Variants of a minibinder against RPRD1B

The binder covers a largely helical surface of Regulation of nuclear pre-mRNA domain containing 1B (RPRD1B), where exposed hydrophobic side chains lie among glutamines, histidines and basic residues. All structures here are modeled, so every effect on binding is a prediction rather than a measurement.

Target sequence: MSSFSESALERKLSELSNSQQSVQTLSLWLIHHRKHAGPIVVVWHRELRKAKSSRKLTFLYLANDVIQNSKKKGPEFTKEFESVLVDAFSHVAREADEGCKKPLERLLNIWQERSVYGGEFIQQLKLSMEDSNSPQPKGRSRLSSQRDQSIRAAWPTQRRDGA

Starting binder, 91 residues: MTIVERFMDIGARIGLGQLEGVEEKIDALLADLKPMSDEKQKKVFQRMQKALLEYIESHESDDEESEDSLIASGIMELAEIVLDFLKKNPN

Predicted starting complex, target first:
């Protein structure tokens, strides 16, 4: 099971949960197989679009973990994800729950701050989210359906020990 | 051996195909995790993942067939087993 195949990745993505442990475990496996970054990103993008709305943000947390932790090993994931991220951010902003916008904005701010992607690309990603949400918001946000209990904060989360 | 050291040793054995006695070692590792609180289990698992990451960073290889890559893969496999166990056996 440690060898790469697209079917293994599909299974692992179907089992991915929003816990930090689940995201980090799959991220390490993906980075270990980084010579397959092209197929990995294709499968990730396809499965993101198919996933339930409640799971779509977790796919972006996975992408973030992979992109940031793979940079020292090579540019493969940063480059391959770049080709799909505009569509992915636009898709998640449109299709996921209302609560996804702030986590996505925090993620892009962190990428900009850490120079994960250039400022022009970050701006393009921000605009792709706004295109799904007109300057004149139609329809009221469903604040009463906001899931705020033990809901996971955006990555990177608040790490007490600052690891 | 600490629980994290056992985790790394068992994973390395899995990766290298040294499977004699490994199931018993896995069972013992899981049995030691089981009585811990959910919060303690989470912290121990985080230390396991940190140890795995440090191993990968110290033993980087482009060859998926190298001994270091096989060891890393085995530890990743064990991490998945531990994660699944904790998910299915909450306290």
């Amino acid at each position: 099971m440690s060898s790469f195949s697209e079917s293994a990745l599909e299974r692992k993505l179907s089992e991915l949960s929003n816990s930090q442990q689940s995201v980090q475990t799959l991220s390490l496996w993906l980075i270990h197989h980084r010579k397959h970054a092209g197929p990995i990103v294709v499968v990730w993008h396809r499965e993101l679009r198919k996933a339930k709305s409640s799971r779509k943000l977790t796919f972006l947390y996975l992408a973030n973990d992979v992109i940031q932790n793979s940079k020292k090993k090579g540019p493969e994931f940063t480059k391959e994800f770049e080709s799909v991220l505009v569509d992915a951010f636009s898709h998640v902003a449109r299709e996921a729950d209302e609560g996804c916008k702030k986590p996505l904005e925090r993620l892009l701010n962190i990428w900009q701050e850490r120079s994960v992607y250039g400022g022009e690309f970050i701006q393009q990603l921000k605009l792709s989210m706004e295109d799904s949400n007109s300057p004149q918001p139609k329809g009221r946000s469903r604040l009463s359906s906001q899931r705020d209990q033990s809901i996971r904060a955006a990555w990177p989360t608040q790490r007490r020990d600052g690891a | 051996m600490t629980i994290v050291e056992r985790f790394m040793d068992i994973g390395a054995r899995i990766g290298l195909g040294q499977l004699e006695g490994v199931e018993e070692k896995i069972d013992a590792l899981l049995a030691d995790l089981k009585p811990m609180s959910d919060e303690k289990q989470k912290k121990v698992f985080q230390r396991m993942q940190k140890a795995l990451l440090e191993y990968i960073e110290s033993h980087e290889s482009d060859d998926e067939e190298s001994e270091d890559s096989l060891i890393a893969s085995g530890i990743m496999e064990l991490a998945e087993i531990v994660l699944d166990f904790l998910k299915k056996n909450p306290n």

The binder meets this surface with helix 3, helix 4 and the loop between them. Mutations always refer to the binder. Each design is made from, and compared with, the reference, meaning the best design up to that point.

E57Y, in helix 3, greatly increases predicted affinity over the starting binder. The glutamate forms a salt bridge with target K72, whereas the tyrosine lies against target I31, N69, S70 and K73 and hydrogen bonds to the backbone of N69 and S70. Its own backbone also bonds to target K73. A ring with a polar tip probably suits this site by covering nonpolar surface while satisfying backbone groups. This design becomes the reference.

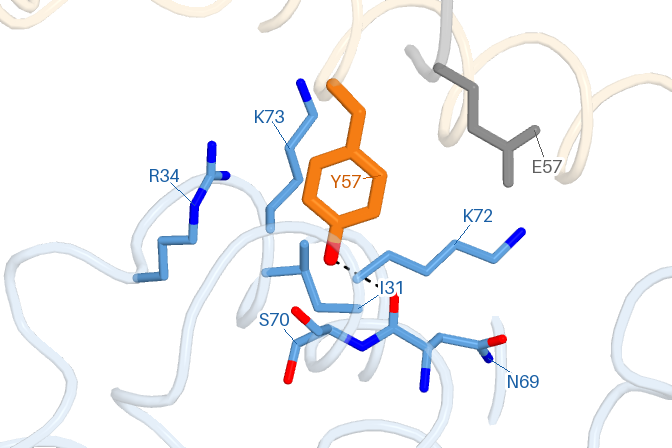
E57Y with target I31, N69, S70, K72 and K73, showing the old side chain in gray, the new one in orange and target residues in blue. The close-ups each come from a single predicted structure, whose polar contacts are dashed; the text counts only contacts that most of the models share.

L53I/Y57N is far inferior by the score. In helix 3, L53 rests against target L28, I31 and N69, but the β-branched isoleucine only grazes target Q24 and L28. The short asparagine keeps none of the tyrosine's contacts, and the binder shifts on the target. Both mutations strip packing from the same patch, so their shares of the loss cannot be separated.

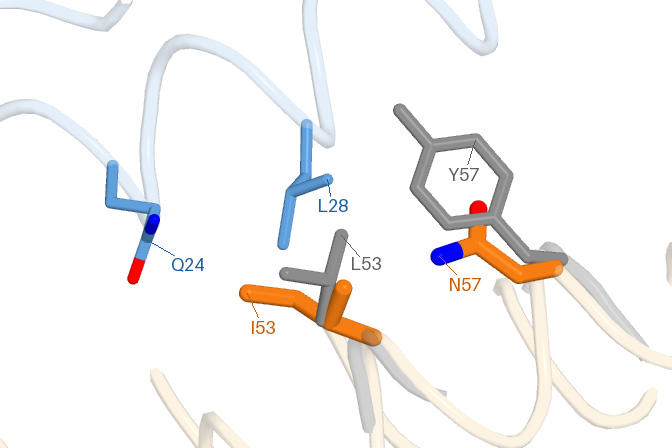
L53I/Y57N near target Q24 and L28, with the old binder superimposed on the new pose.

The predicted effect of K42E/E60D is negative. Position 42 in helix 3 still touches target Q21, and the loop aspartate keeps the salt bridge to target R34. However, the shorter acid no longer packs against that arginine, and binder D62 loses its backbone hydrogen bond to target K35. Reduced reach in the loop may be responsible, although the charge reversal could also contribute.

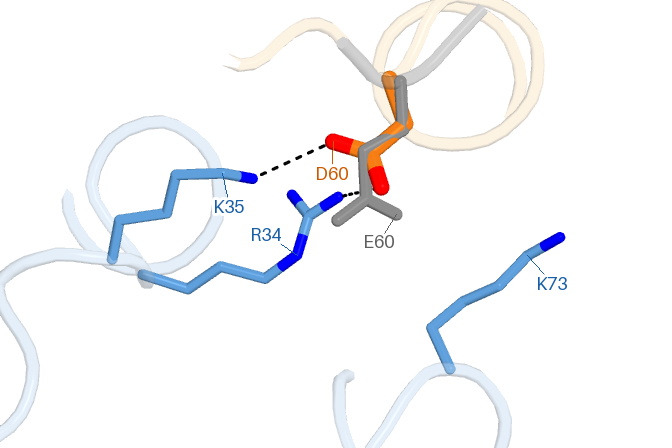
E60D with target R34, K35 and K73.

Q49F/E60G is computed to be strongly unfavorable. Q49, in helix 3, hydrogen bonds to target T25 and the backbone of target Q21. Phenylalanine preserves the packing against target Q24 and L28 but cannot supply those bonds. Glycine gives up both the packing and the salt bridge with target R34 and probably loosens the loop. Either loss could account for the result.

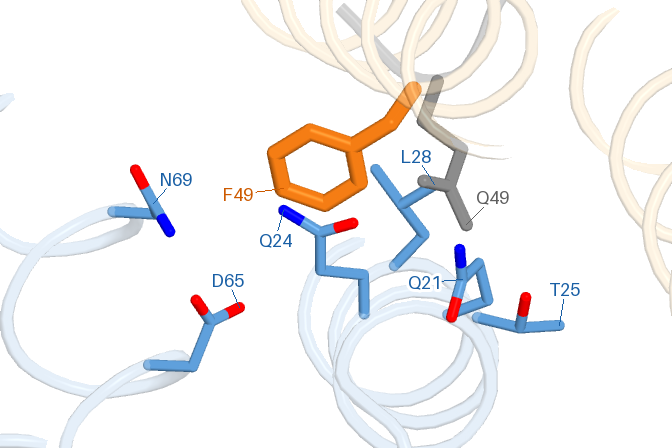
Q49F among target Q21, Q24, T25 and L28.

With K42Y/E80L, predicted affinity decreases sharply. The tyrosine touches target Q21, as the lysine does. In helix 4, leucine trades the salt bridge to target K12 for packing against target K12, T25, L26 and W29. The binder also shifts, and helix 3 loses contacts with target Q20, L28 and N69, which may outweigh the added hydrophobic contact.

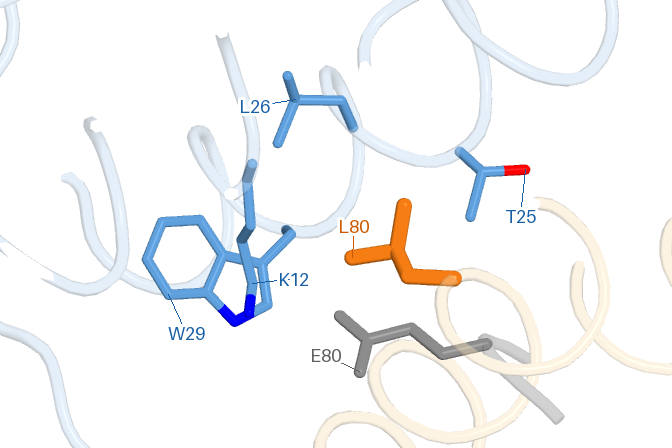
E80L with target K12, T25, L26 and W29.

E64Y alone is inferior by the score. Both side chains at this loop position lie against target K35, but the glutamate hydrogen bonds to target H36, while the tyrosine merely rests on it. This suggests that the site prefers a polar, perhaps acidic, partner to extra aromatic surface.

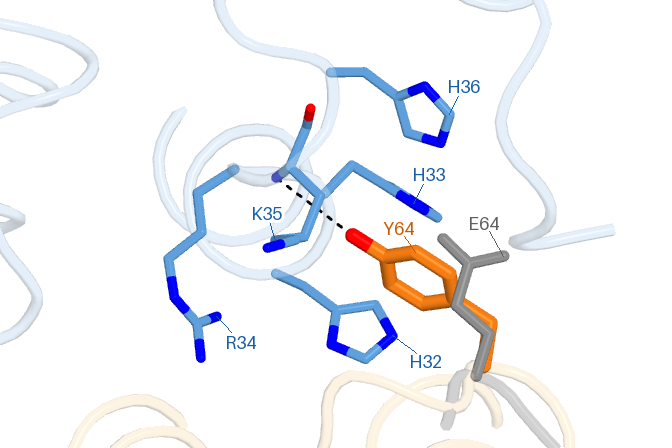
E64Y beside target H33, K35 and H36.

E60Y/M76I has a positive predicted effect. Y60 retains packing against target R34 without a salt bridge, so an acid appears dispensable there. In helix 4, the flexible methionine against target L28 and W29 gives way to a stiffer isoleucine against W29 and H32. Meanwhile, binder L52 and I56 settle onto target L28, and I56 also reaches target I31. A better fit across this hydrophobic patch is plausible, though neither mutation is tested alone. Both enter the reference.

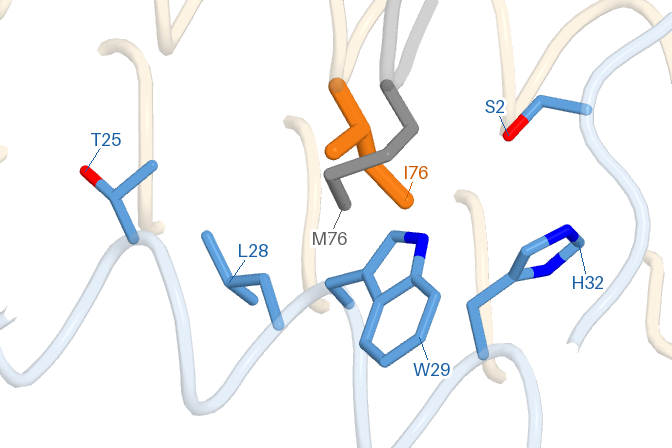
M76I with target L28, W29 and H32.

Predicted affinity decreases with E64L/K87Y. Leucine stays against target K35 but loses the glutamate's hydrogen bonds to target H33 and H36. In helix 4, K87 only brushes target E15, and tyrosine finds no lasting partner. The lost loop bonds are the likelier cause, given the similar result for E64Y.

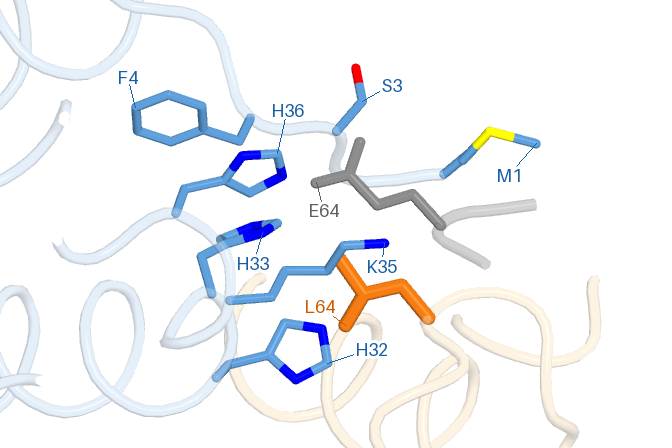
E64L with target H33, K35 and H36.

L53R/E65H is computed to be unfavorable. Arginine keeps only target L28 of the leucine's partners, and nearby binder Y57 loses its hold on target S70. In the loop, histidine gives up the contact with target M1. A long, charged side chain probably fits poorly into the nonpolar site at position 53, although that effect is not isolated.

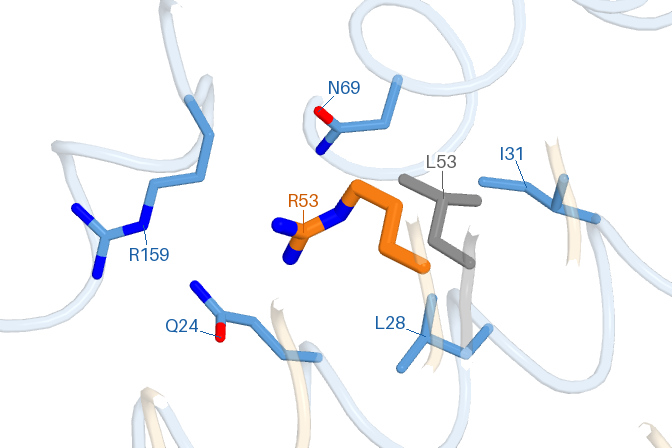
L53R among target L28, I31 and N69.

For F45I/Y60A, the predicted effect is negative. Isoleucine in helix 3 still meets target Q21, but alanine scarcely reaches target R34, and binder L53 and I56 both lose touch with target I31. Replacing both rings with smaller side chains seems to thin the packing.

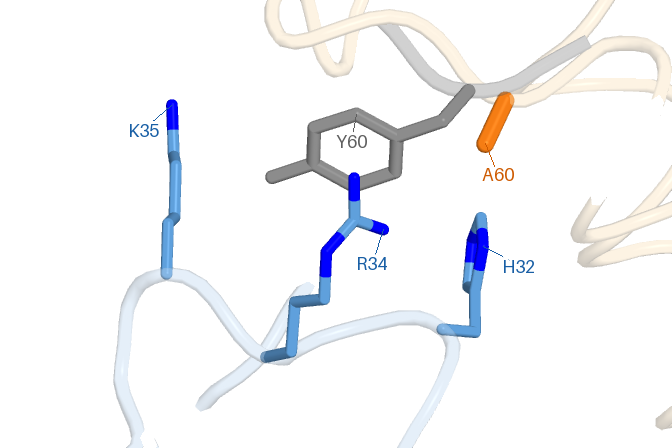
Y60A near target H32, R34 and K35.

A72G leaves predicted affinity essentially unchanged. This helix 4 alanine rests on target H32, which glycine hardly contacts, so the methyl group apparently contributes little. The reference keeps alanine.

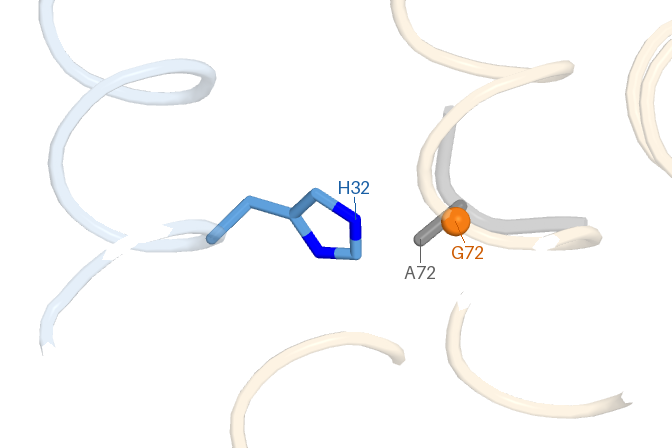
A72G opposite target H32.

By the score, I56F/E64I is greatly inferior. Phenylalanine in helix 3 keeps the contacts with target L28, I31 and H32 and adds target K73. Along the same helix, however, binder Q46, Q49 and L53 each lose an interaction, as though the larger ring displaces them. I64 touches target H32 but abandons the hydrogen bonds to target H33 and H36, a probable further cost.

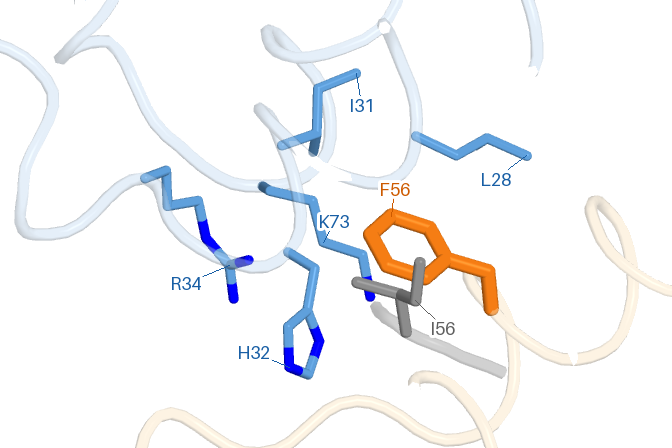
I56F with target L28, I31, H32 and K73.

H59I/K87E is computed to be favorable. H59, in the loop, has no stable partner, whereas I59 hydrogen bonds to target K73 through its backbone, suggesting an effect on local conformation. Binder I56 gains a backbone bond to the same lysine. At the other end of the interface, E87 replaces a glancing contact with target E15 by a hydrogen bond to target S17. Either mutation may drive the gain, and both are carried into the reference.

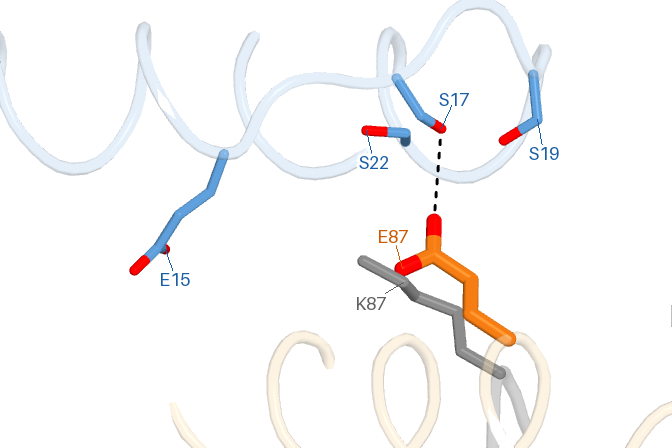
K87E with target E15, S17, S19 and S22.

The predicted effect of E65F is neutral. The loop glutamate touches target M1 and hydrogen bonds to its backbone, while phenylalanine makes no persistent contact. Interactions with this probably mobile chain end seem to be worth little, and the mutation is not retained.

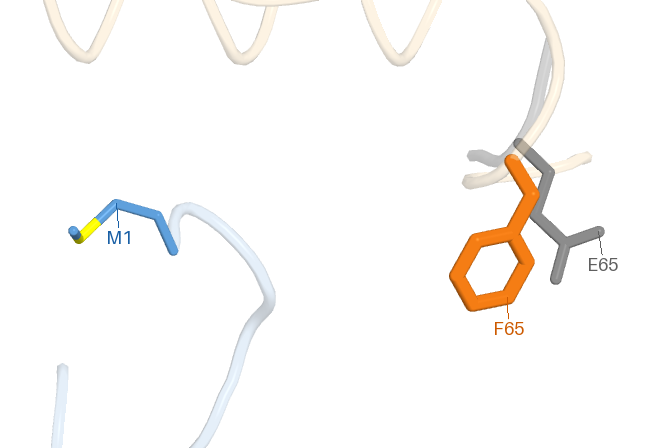
E65F near target M1.

K50R/E65Q is about level with the reference by the score and is not adopted. K50, in helix 3, lies against target D161, and E65 against target M1, but neither replacement engages the target steadily. Both contacts therefore appear peripheral.

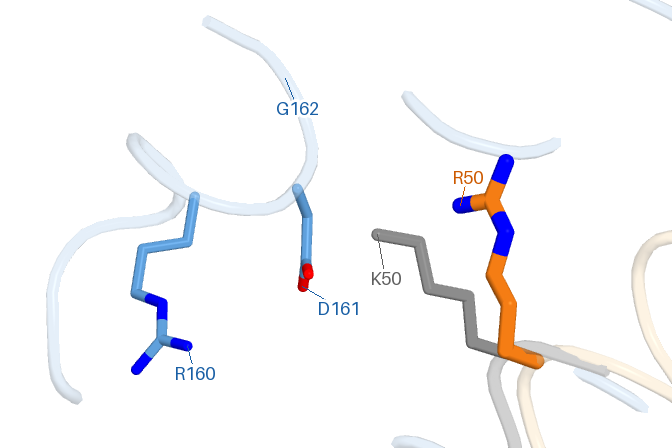
K50R with target R160, D161 and G162.

Predicted affinity hardly moves with K50N/D63N. N50 leaves target D161 and only skims target Q24, while loop position 63 has no regular partner as either acid or amide. Neither charge seems necessary, and the reference stands.

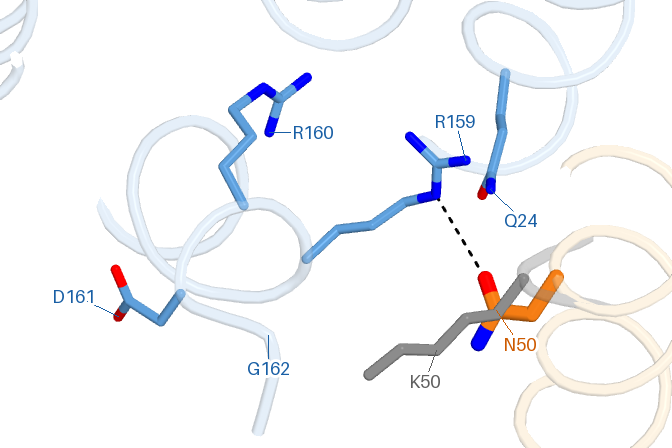
K50N with target Q24, R160 and D161.

A72T/E80W is computed to make little difference and is not kept. Threonine maintains the contact with target H32. Tryptophan exchanges the salt bridge to target K12 for packing against target K12, T25, L26 and W29, while binder I56 slips off target L28 and H32, so gains and losses may cancel. The missing salt bridge alone is thus unlikely to explain the large decline with K42Y/E80L.

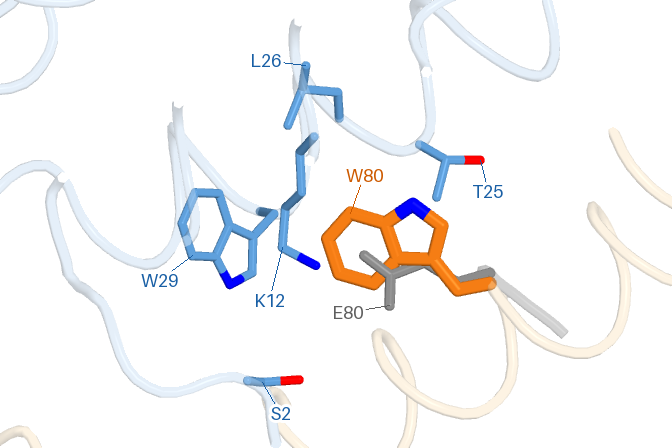
E80W with target K12, T25, L26 and W29.

The best design overall is E57Y/H59I/E60Y/M76I/K87E. It is far superior to the starting binder by the score, and its interface is predicted with confidence.

Final sequence: MTIVERFMDIGARIGLGQLEGVEEKIDALLADLKPMSDEKQKKVFQRMQKALLEYIYSIYSDDEESEDSLIASGIIELAEIVLDFLEKNPN

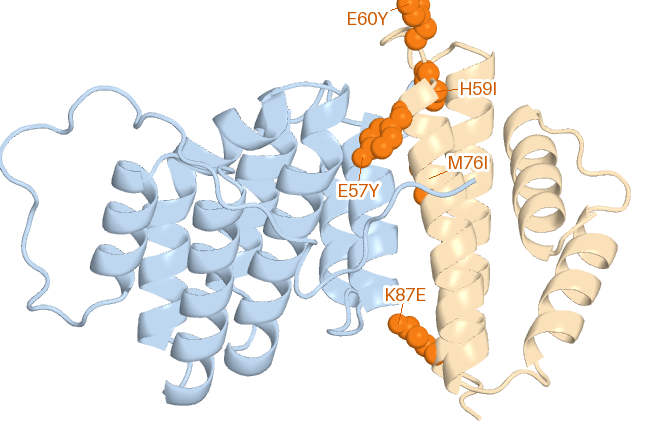
The final complex, with the target in pale blue, the binder in pale orange and side chains that differ from the start as orange spheres.

Against this target, the predictions most clearly favor tyrosine at binder position 57, where it combines packing near target K73 with a hydrogen bond to the backbone of target N69. Medium-sized aliphatic side chains, binder L52, L53, I56 and I76, cover the patch formed by target L28, W29 and H32. Around them the predictions favor hydrogen-bonding side chains: Q49 for target Q21 and T25, E64 for target H33 and H36, and E87 for target S17. Binder I59 and Y60 also belong to favorable designs, although most of these preferences rest on paired mutations.

The changes to avoid, by the same predictions, are aromatic or aliphatic replacements for E64 and, less certainly, phenylalanine at 49 or 56, isoleucine or arginine at 53, and short side chains at 57 or 60. Binder positions 50, 63, 65 and 72 appear tolerant, and added hydrophobic surface at 80 brings no predicted gain in the combinations tried.